# Nanobody replacements against the DUF2508 domain-containing protein of Anoxybacter fermentans

Target: MIVERFKDLVYEYWNSSSEETVRLREEIEDAKKDWICAQNYFQNVTDPDLIDHAIYMLEAAEAKYTYLLKQARNSMIR

Starting nanobody, numbered sequentially along the chain: QVQLQESGGGLVQAGGSLRLSCAASGSDGIIRRMGWYRQAPGKQREFVAISFGDLTNYAGSVKGRFTISRDNAKNTVYLQMNSLEPEDTAVYYCNVVWEGTRYWGQGTQVTVSA

All structures and effects on binding described here are computed by a model, not measured.

## Arg32→Pro + Phe52→Asn

This pair is predicted to be very harmful. In the starting design, CDR1 Arg32 forms a salt bridge with target Glu62, while CDR2 Phe52 lies against target Phe42, Ile55, Leu58 and Glu59. Losing both the charge and the ring is a plausible cause, but the model cannot place the variant reliably.

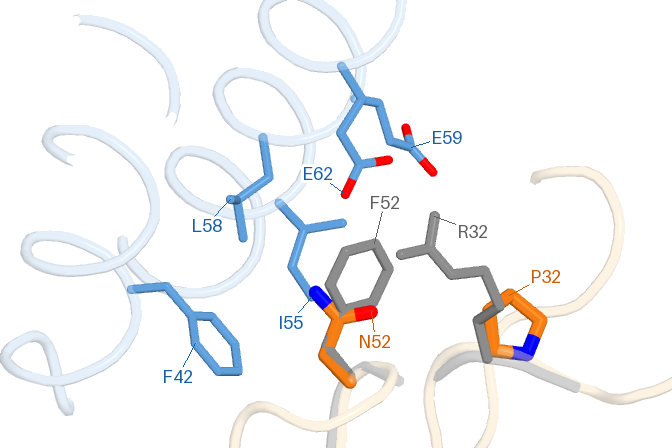
Phe52→Asn + Arg32→Pro, overlaid on the earlier pose near target Phe42, Ile55 and Glu62, with old side chains gray, new ones orange and target residues blue. Dashes in these pictures mark polar contacts in a single prediction; the text goes by what most predictions agree on, which may be fewer bonds.

## Arg32→Lys + Ile50→Arg + Phe52→Gln + Tyr58→His

This design underperforms the starting nanobody in silico. Lysine keeps the charge at 32, and binder Tyr58 only grazes the target to begin with. Binder Ile50 and Phe52, however, both cover target Phe42, which probably suits polar replacements poorly. No dependable pose emerges to confirm this.

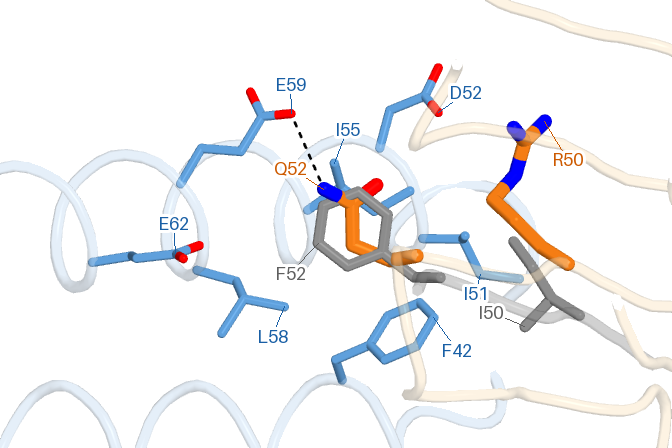
Phe52→Gln + Ile50→Arg beside target Phe42, Ile51, Ile55 and Leu58.

## Phe52→Trp

Tryptophan here is predicted to be helpful. It keeps the contacts with target Phe42, Ile55, Leu58 and Glu59, and its ring NH adds a hydrogen bond to Glu59. Framework Phe47 also gains contact with target Pro48. An aromatic donor seems to suit this hydrophobic patch with its acidic edge, and the variant becomes the working design.

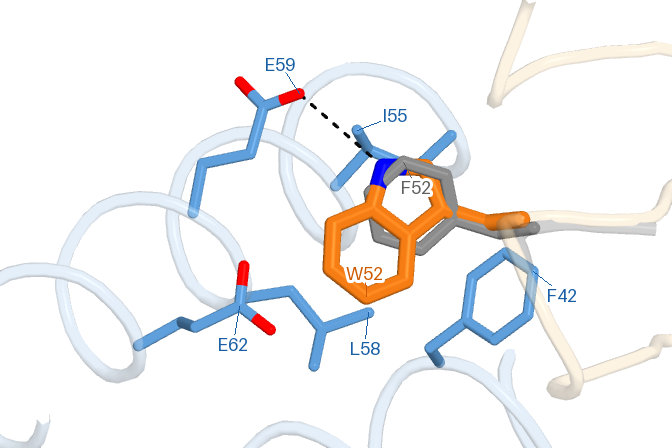
Phe52→Trp among target Phe42, Ile55, Leu58 and Glu59.

## Val97→Ile

This CDR3 replacement is predicted to be harmless, though it brings no gain. Neither side chain makes lasting contact with the target, which may be why the extra carbon matters so little. Val97 stays.

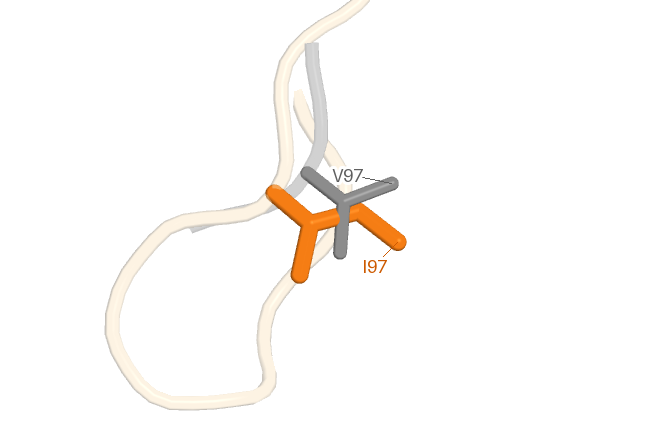
Val97→Ile, with no target residue near enough to draw.

## Trp52→Tyr + Asp54→Gly

In silico, the pair greatly underperforms the working design. Tyr52 covers the same patch but lacks the hydrogen bond to target Glu59, and binder Phe47 trades target Pro48 for Thr46. Binder position 54 has no stable contact before or after, although glycine could loosen CDR2. The two effects cannot be separated.

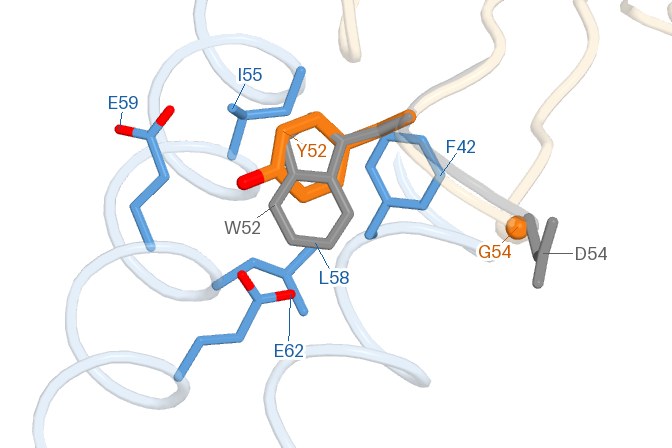
Trp52→Tyr + Asp54→Gly with target Phe42, Ile55, Leu58 and Glu59.

## Asp28→Thr + Arg33→Tyr + Trp52→Tyr + Trp98→Asp

Together these are predicted to be neutral, and they are not kept. In CDR1, Tyr33 swaps a salt bridge with target Asp52 for a hydrogen bond and still touches target Ile55. This time binder Tyr52 does bond to target Glu59, while binder positions 28 and 98 stay off the interface. Tyrosine at 52 therefore appears tolerable in some settings.

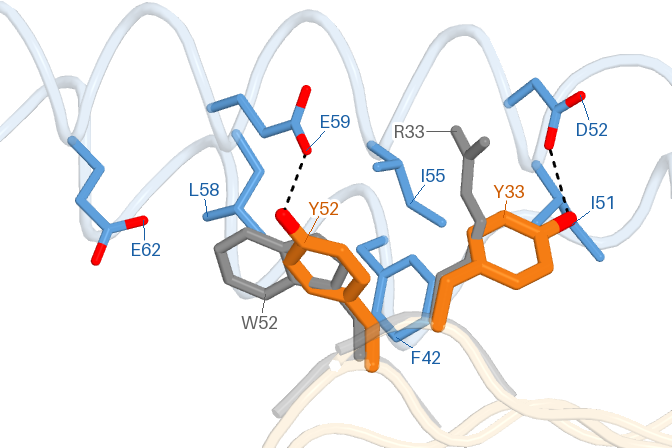
Trp52→Tyr + Arg33→Tyr near target Asp52, Ile55 and Glu59.

## Leu55→Trp

The prediction for this replacement is strongly harmful. CDR2 Leu55 sits against target Gln39, Phe42, Gln43 and Leu58, whereas the variant has no trustworthy pose. The larger ring may not fit the loop as it stands, with another tryptophan at binder position 52.

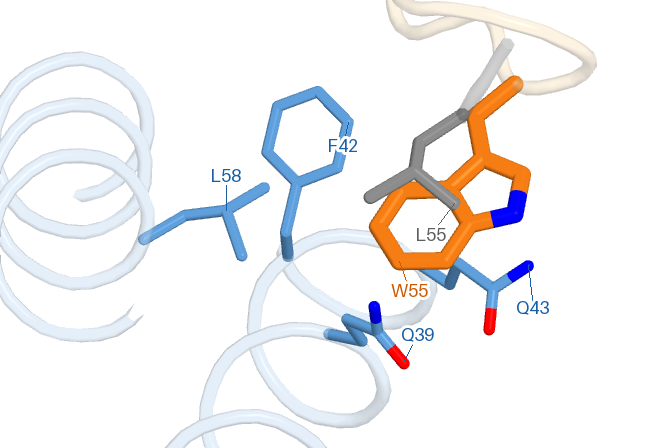
Leu55→Trp beside target Gln39, Phe42, Gln43 and Leu58.

## Asn57→Lys

Lysine underperforms asparagine in silico. CDR2 Asn57 hydrogen-bonds to the backbone of target Phe42 and Val45, and Lys57 keeps both partners while adding target Gln43. Elsewhere, though, binder Arg33 leaves target Asp52 and Ile55 for Glu59, and binder Phe47 moves from target Pro48 to Ile55. This rearrangement may cost more than the added bond gains.

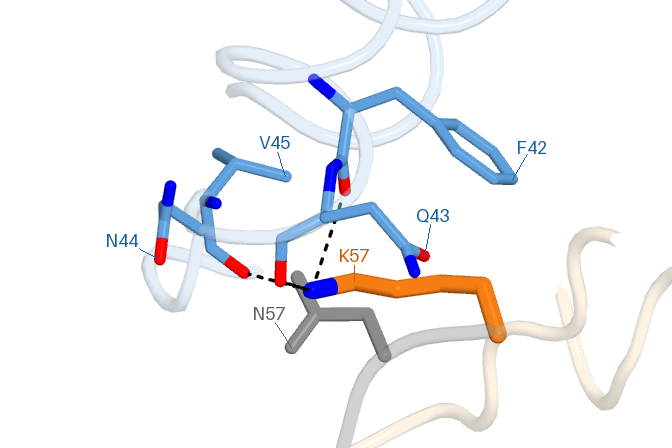
Asn57→Lys beside target Phe42, Gln43, Asn44 and Val45.

## Thr56→Leu + Arg102→Lys

This pair outperforms the working design in silico and is carried forward. Binder position 56 only brushes target Phe42 and Gln43 with either side chain, and CDR3 Lys102 keeps arginine's salt bridge to target Asp52. Binder Trp52 even loses its hydrogen bond to target Glu59, so the contacts do not explain the gain.

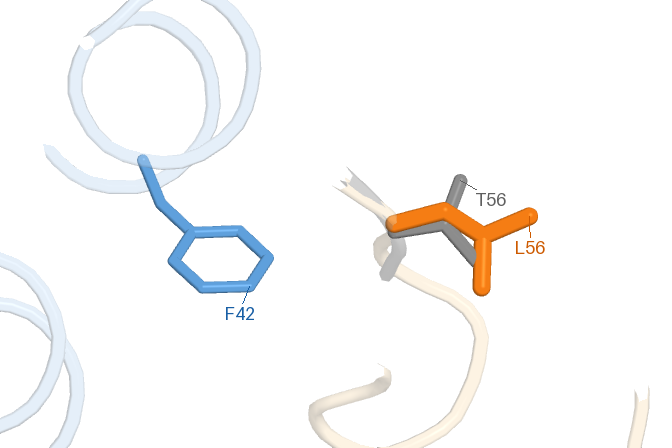
Thr56→Leu near target Phe42.

## Arg33→Ile + Trp52→Phe + Gly53→Asp + Leu55→Trp

The combination is predicted to be helpful, and all four replacements enter the working design. Binder Trp55 keeps leucine's contacts, reaches target Trp35 and hydrogen-bonds to target Gln39, while binder Phe52 covers its usual patch. Ile33 gives up the salt bridge to target Asp52 but stays against target Ile55, and binder Asp53 finds no regular partner.

Recall that Leu55→Trp alone is predicted to be very harmful. The smaller ring at 52 may now leave room for it, although other changes could also be responsible. The effect of a replacement can depend on its neighbors.

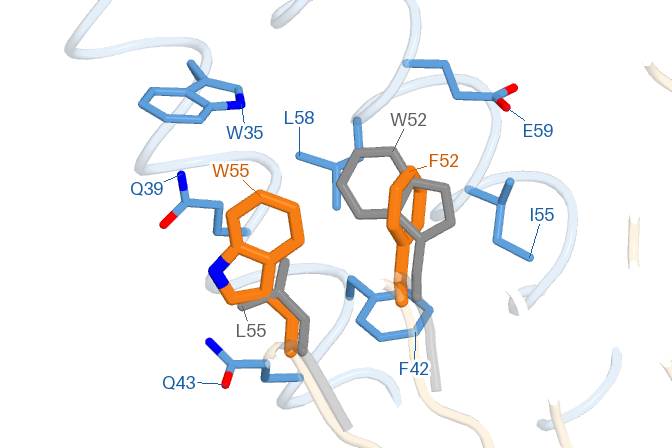
Leu55→Trp + Trp52→Phe with target Trp35, Gln39, Phe42 and Leu58.

## Asp54→Gln + Asn57→Phe

These replacements underperform by a wide margin in silico, and the model finds no convincing pose. Binder Asp54 only skims target Gln43, so suspicion falls on position 57, where a phenyl ring cannot supply asparagine's hydrogen bonds to the target backbone.

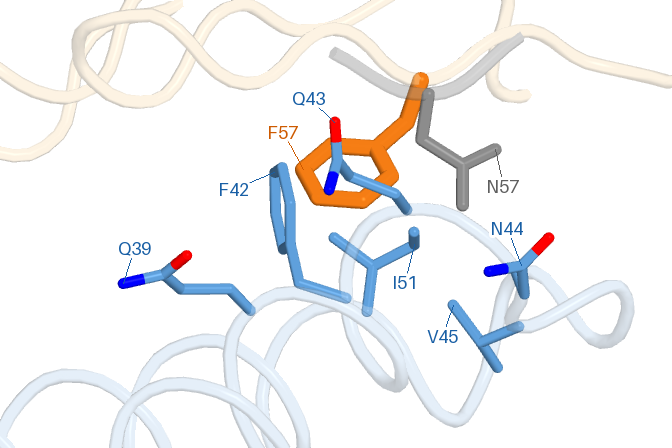
Asn57→Phe, overlaid on the earlier pose near target Phe42, Gln43 and Val45.

## Ile33→Tyr + Ile50→Val + Asp54→Glu + Leu56→Gly

This set is predicted to be very harmful. The contacts offer little explanation: Tyr33 gains a hydrogen bond to target Asp52, Val50 still meets target Phe42 and Ile51, and binder positions 54 and 56 remain peripheral. Looser packing by valine or added flexibility from glycine might contribute.

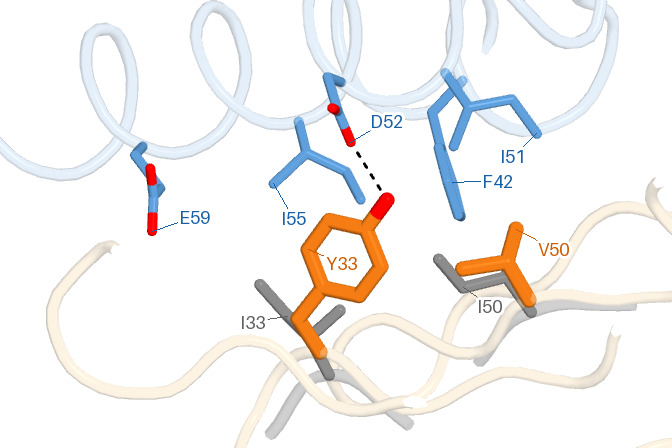
Ile50→Val + Ile33→Tyr near target Phe42, Ile51, Asp52 and Ile55.

## Asn57→Ser

Serine sharply underperforms in silico. It touches target Phe42 and keeps the hydrogen bond to that backbone, but loses the bond to target Val45. Since nothing else is replaced, this suggests that asparagine's reach to both backbone sites matters.

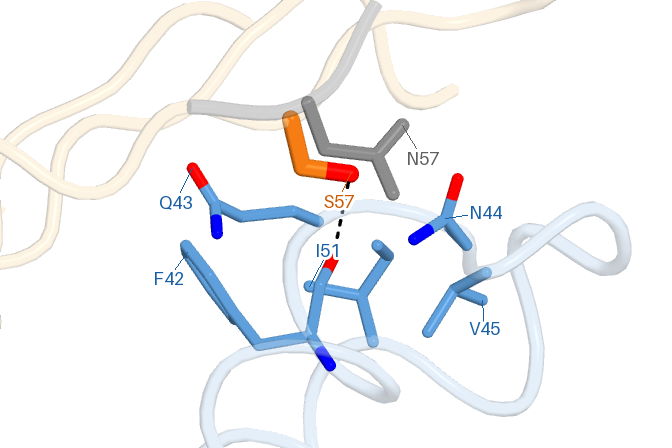
Asn57→Ser beside target Phe42, Gln43, Asn44 and Val45.

## Phe52→Leu

Leucine at this position is predicted to be highly harmful. It still meets target Phe42, Ile55 and Leu58, but no longer reaches Glu59. Hydrophobicity alone seems insufficient, and the patch probably favors the broad, flat face of a ring.

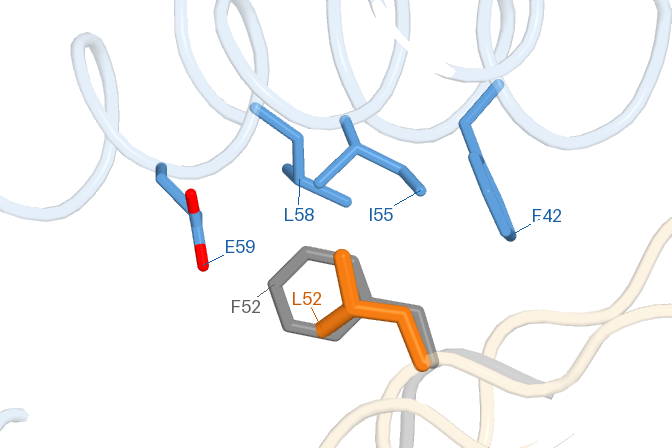
Phe52→Leu among target Phe42, Ile55, Leu58 and Glu59.

## Arg32→Asn + Phe52→Tyr + Leu56→Ala + Asn57→Asp

In silico, this design heavily underperforms the working design. Its pose is uncertain, so any reason is tentative. Asn32 lacks the charge for a salt bridge with target Glu62, and a charged Asp57 side chain cannot donate hydrogen bonds to the target backbone.

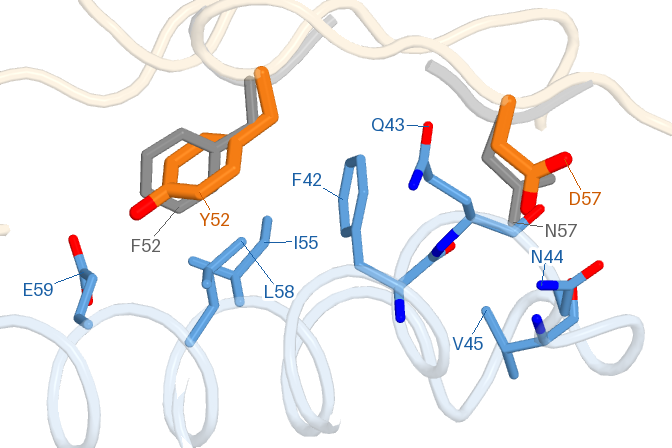
Phe52→Tyr + Asn57→Asp, overlaid on the earlier pose near target Phe42, Val45 and Glu59.

## Phe52→Trp + Trp55→Phe + Leu56→Val + Asn57→Val

A large harmful effect is predicted, with no reliable placement on the target. The rings at binder positions 52 and 55 trade places, removing the donor to target Gln39, and Val57 has no polar group to offer the target backbone. Either loss could matter.

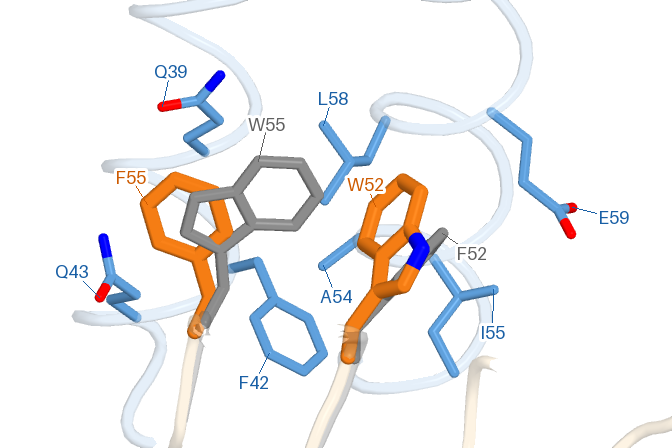
Phe52→Trp + Trp55→Phe, overlaid on the earlier pose near target Gln39, Phe42 and Leu58.

## Ile30→Ser + Ile33→Tyr + Trp55→Leu + Leu56→Ile

This variant underperforms severely in silico. Binder Leu55 loses tryptophan's contact with target Trp35 and its hydrogen bond to target Gln39, while contacts at the other replaced positions are unchanged. That points toward position 55 without isolating it.

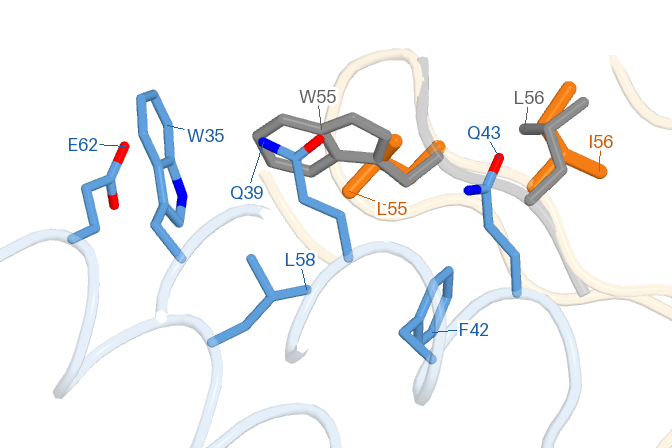
Trp55→Leu + Leu56→Ile near target Trp35, Gln39, Phe42 and Gln43.

## The resulting nanobody

The best design overall carries Arg33→Ile + Gly53→Asp + Leu55→Trp + Thr56→Leu + Arg102→Lys, with position 52 back at phenylalanine. It far outperforms the starting nanobody in silico, and its interface is modelled with confidence.

Final sequence: QVQLQESGGGLVQAGGSLRLSCAASGSDGIIRIMGWYRQAPGKQREFVAISFDDWLNYAGSVKGRFTISRDNAKNTVYLQMNSLEPEDTAVYYCNVVWEGTKYWGQGTQVTVSA

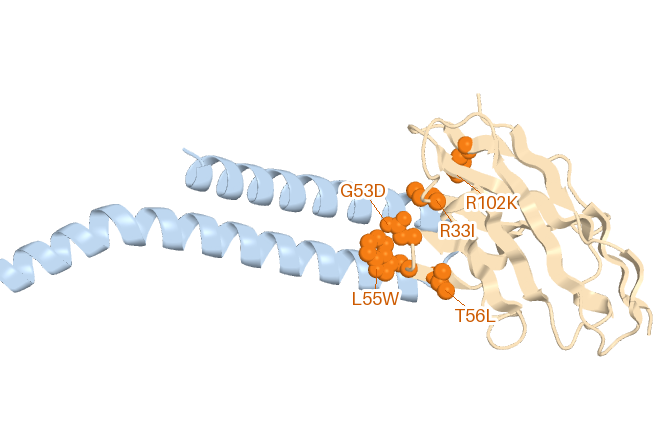
The whole final complex, with the target pale blue, the binder pale orange and side chains that differ from the start as orange spheres.

## What the target wants from a binder

The predictions favor an interface built on CDR2, surrounding target Phe42 on a mostly helical surface. Binder position 52 does best with an aromatic ring across target Phe42, Ile55, Leu58 and Glu59. Binder position 57 favors asparagine, which bridges the backbone of target Phe42 and Val45. Tryptophan at binder position 55 reaches target Trp35 and bonds to Gln39, but it is favored only alongside binder Phe52 and the accompanying replacements.

Around this core, hydrophobic binder residues Ile33, Phe47 and Ile50 cover target Ile55, Pro48 and Ile51. Positive side chains at binder positions 32 and 102 pair with target Glu62 and Asp52.

The predictions argue against a nonaromatic residue at binder position 52, against replacing Asn57, and against tryptophan at both 52 and 55. New glycines in CDR2 and loss of the charge at 32 also look risky, though that evidence comes only from designs with several replacements.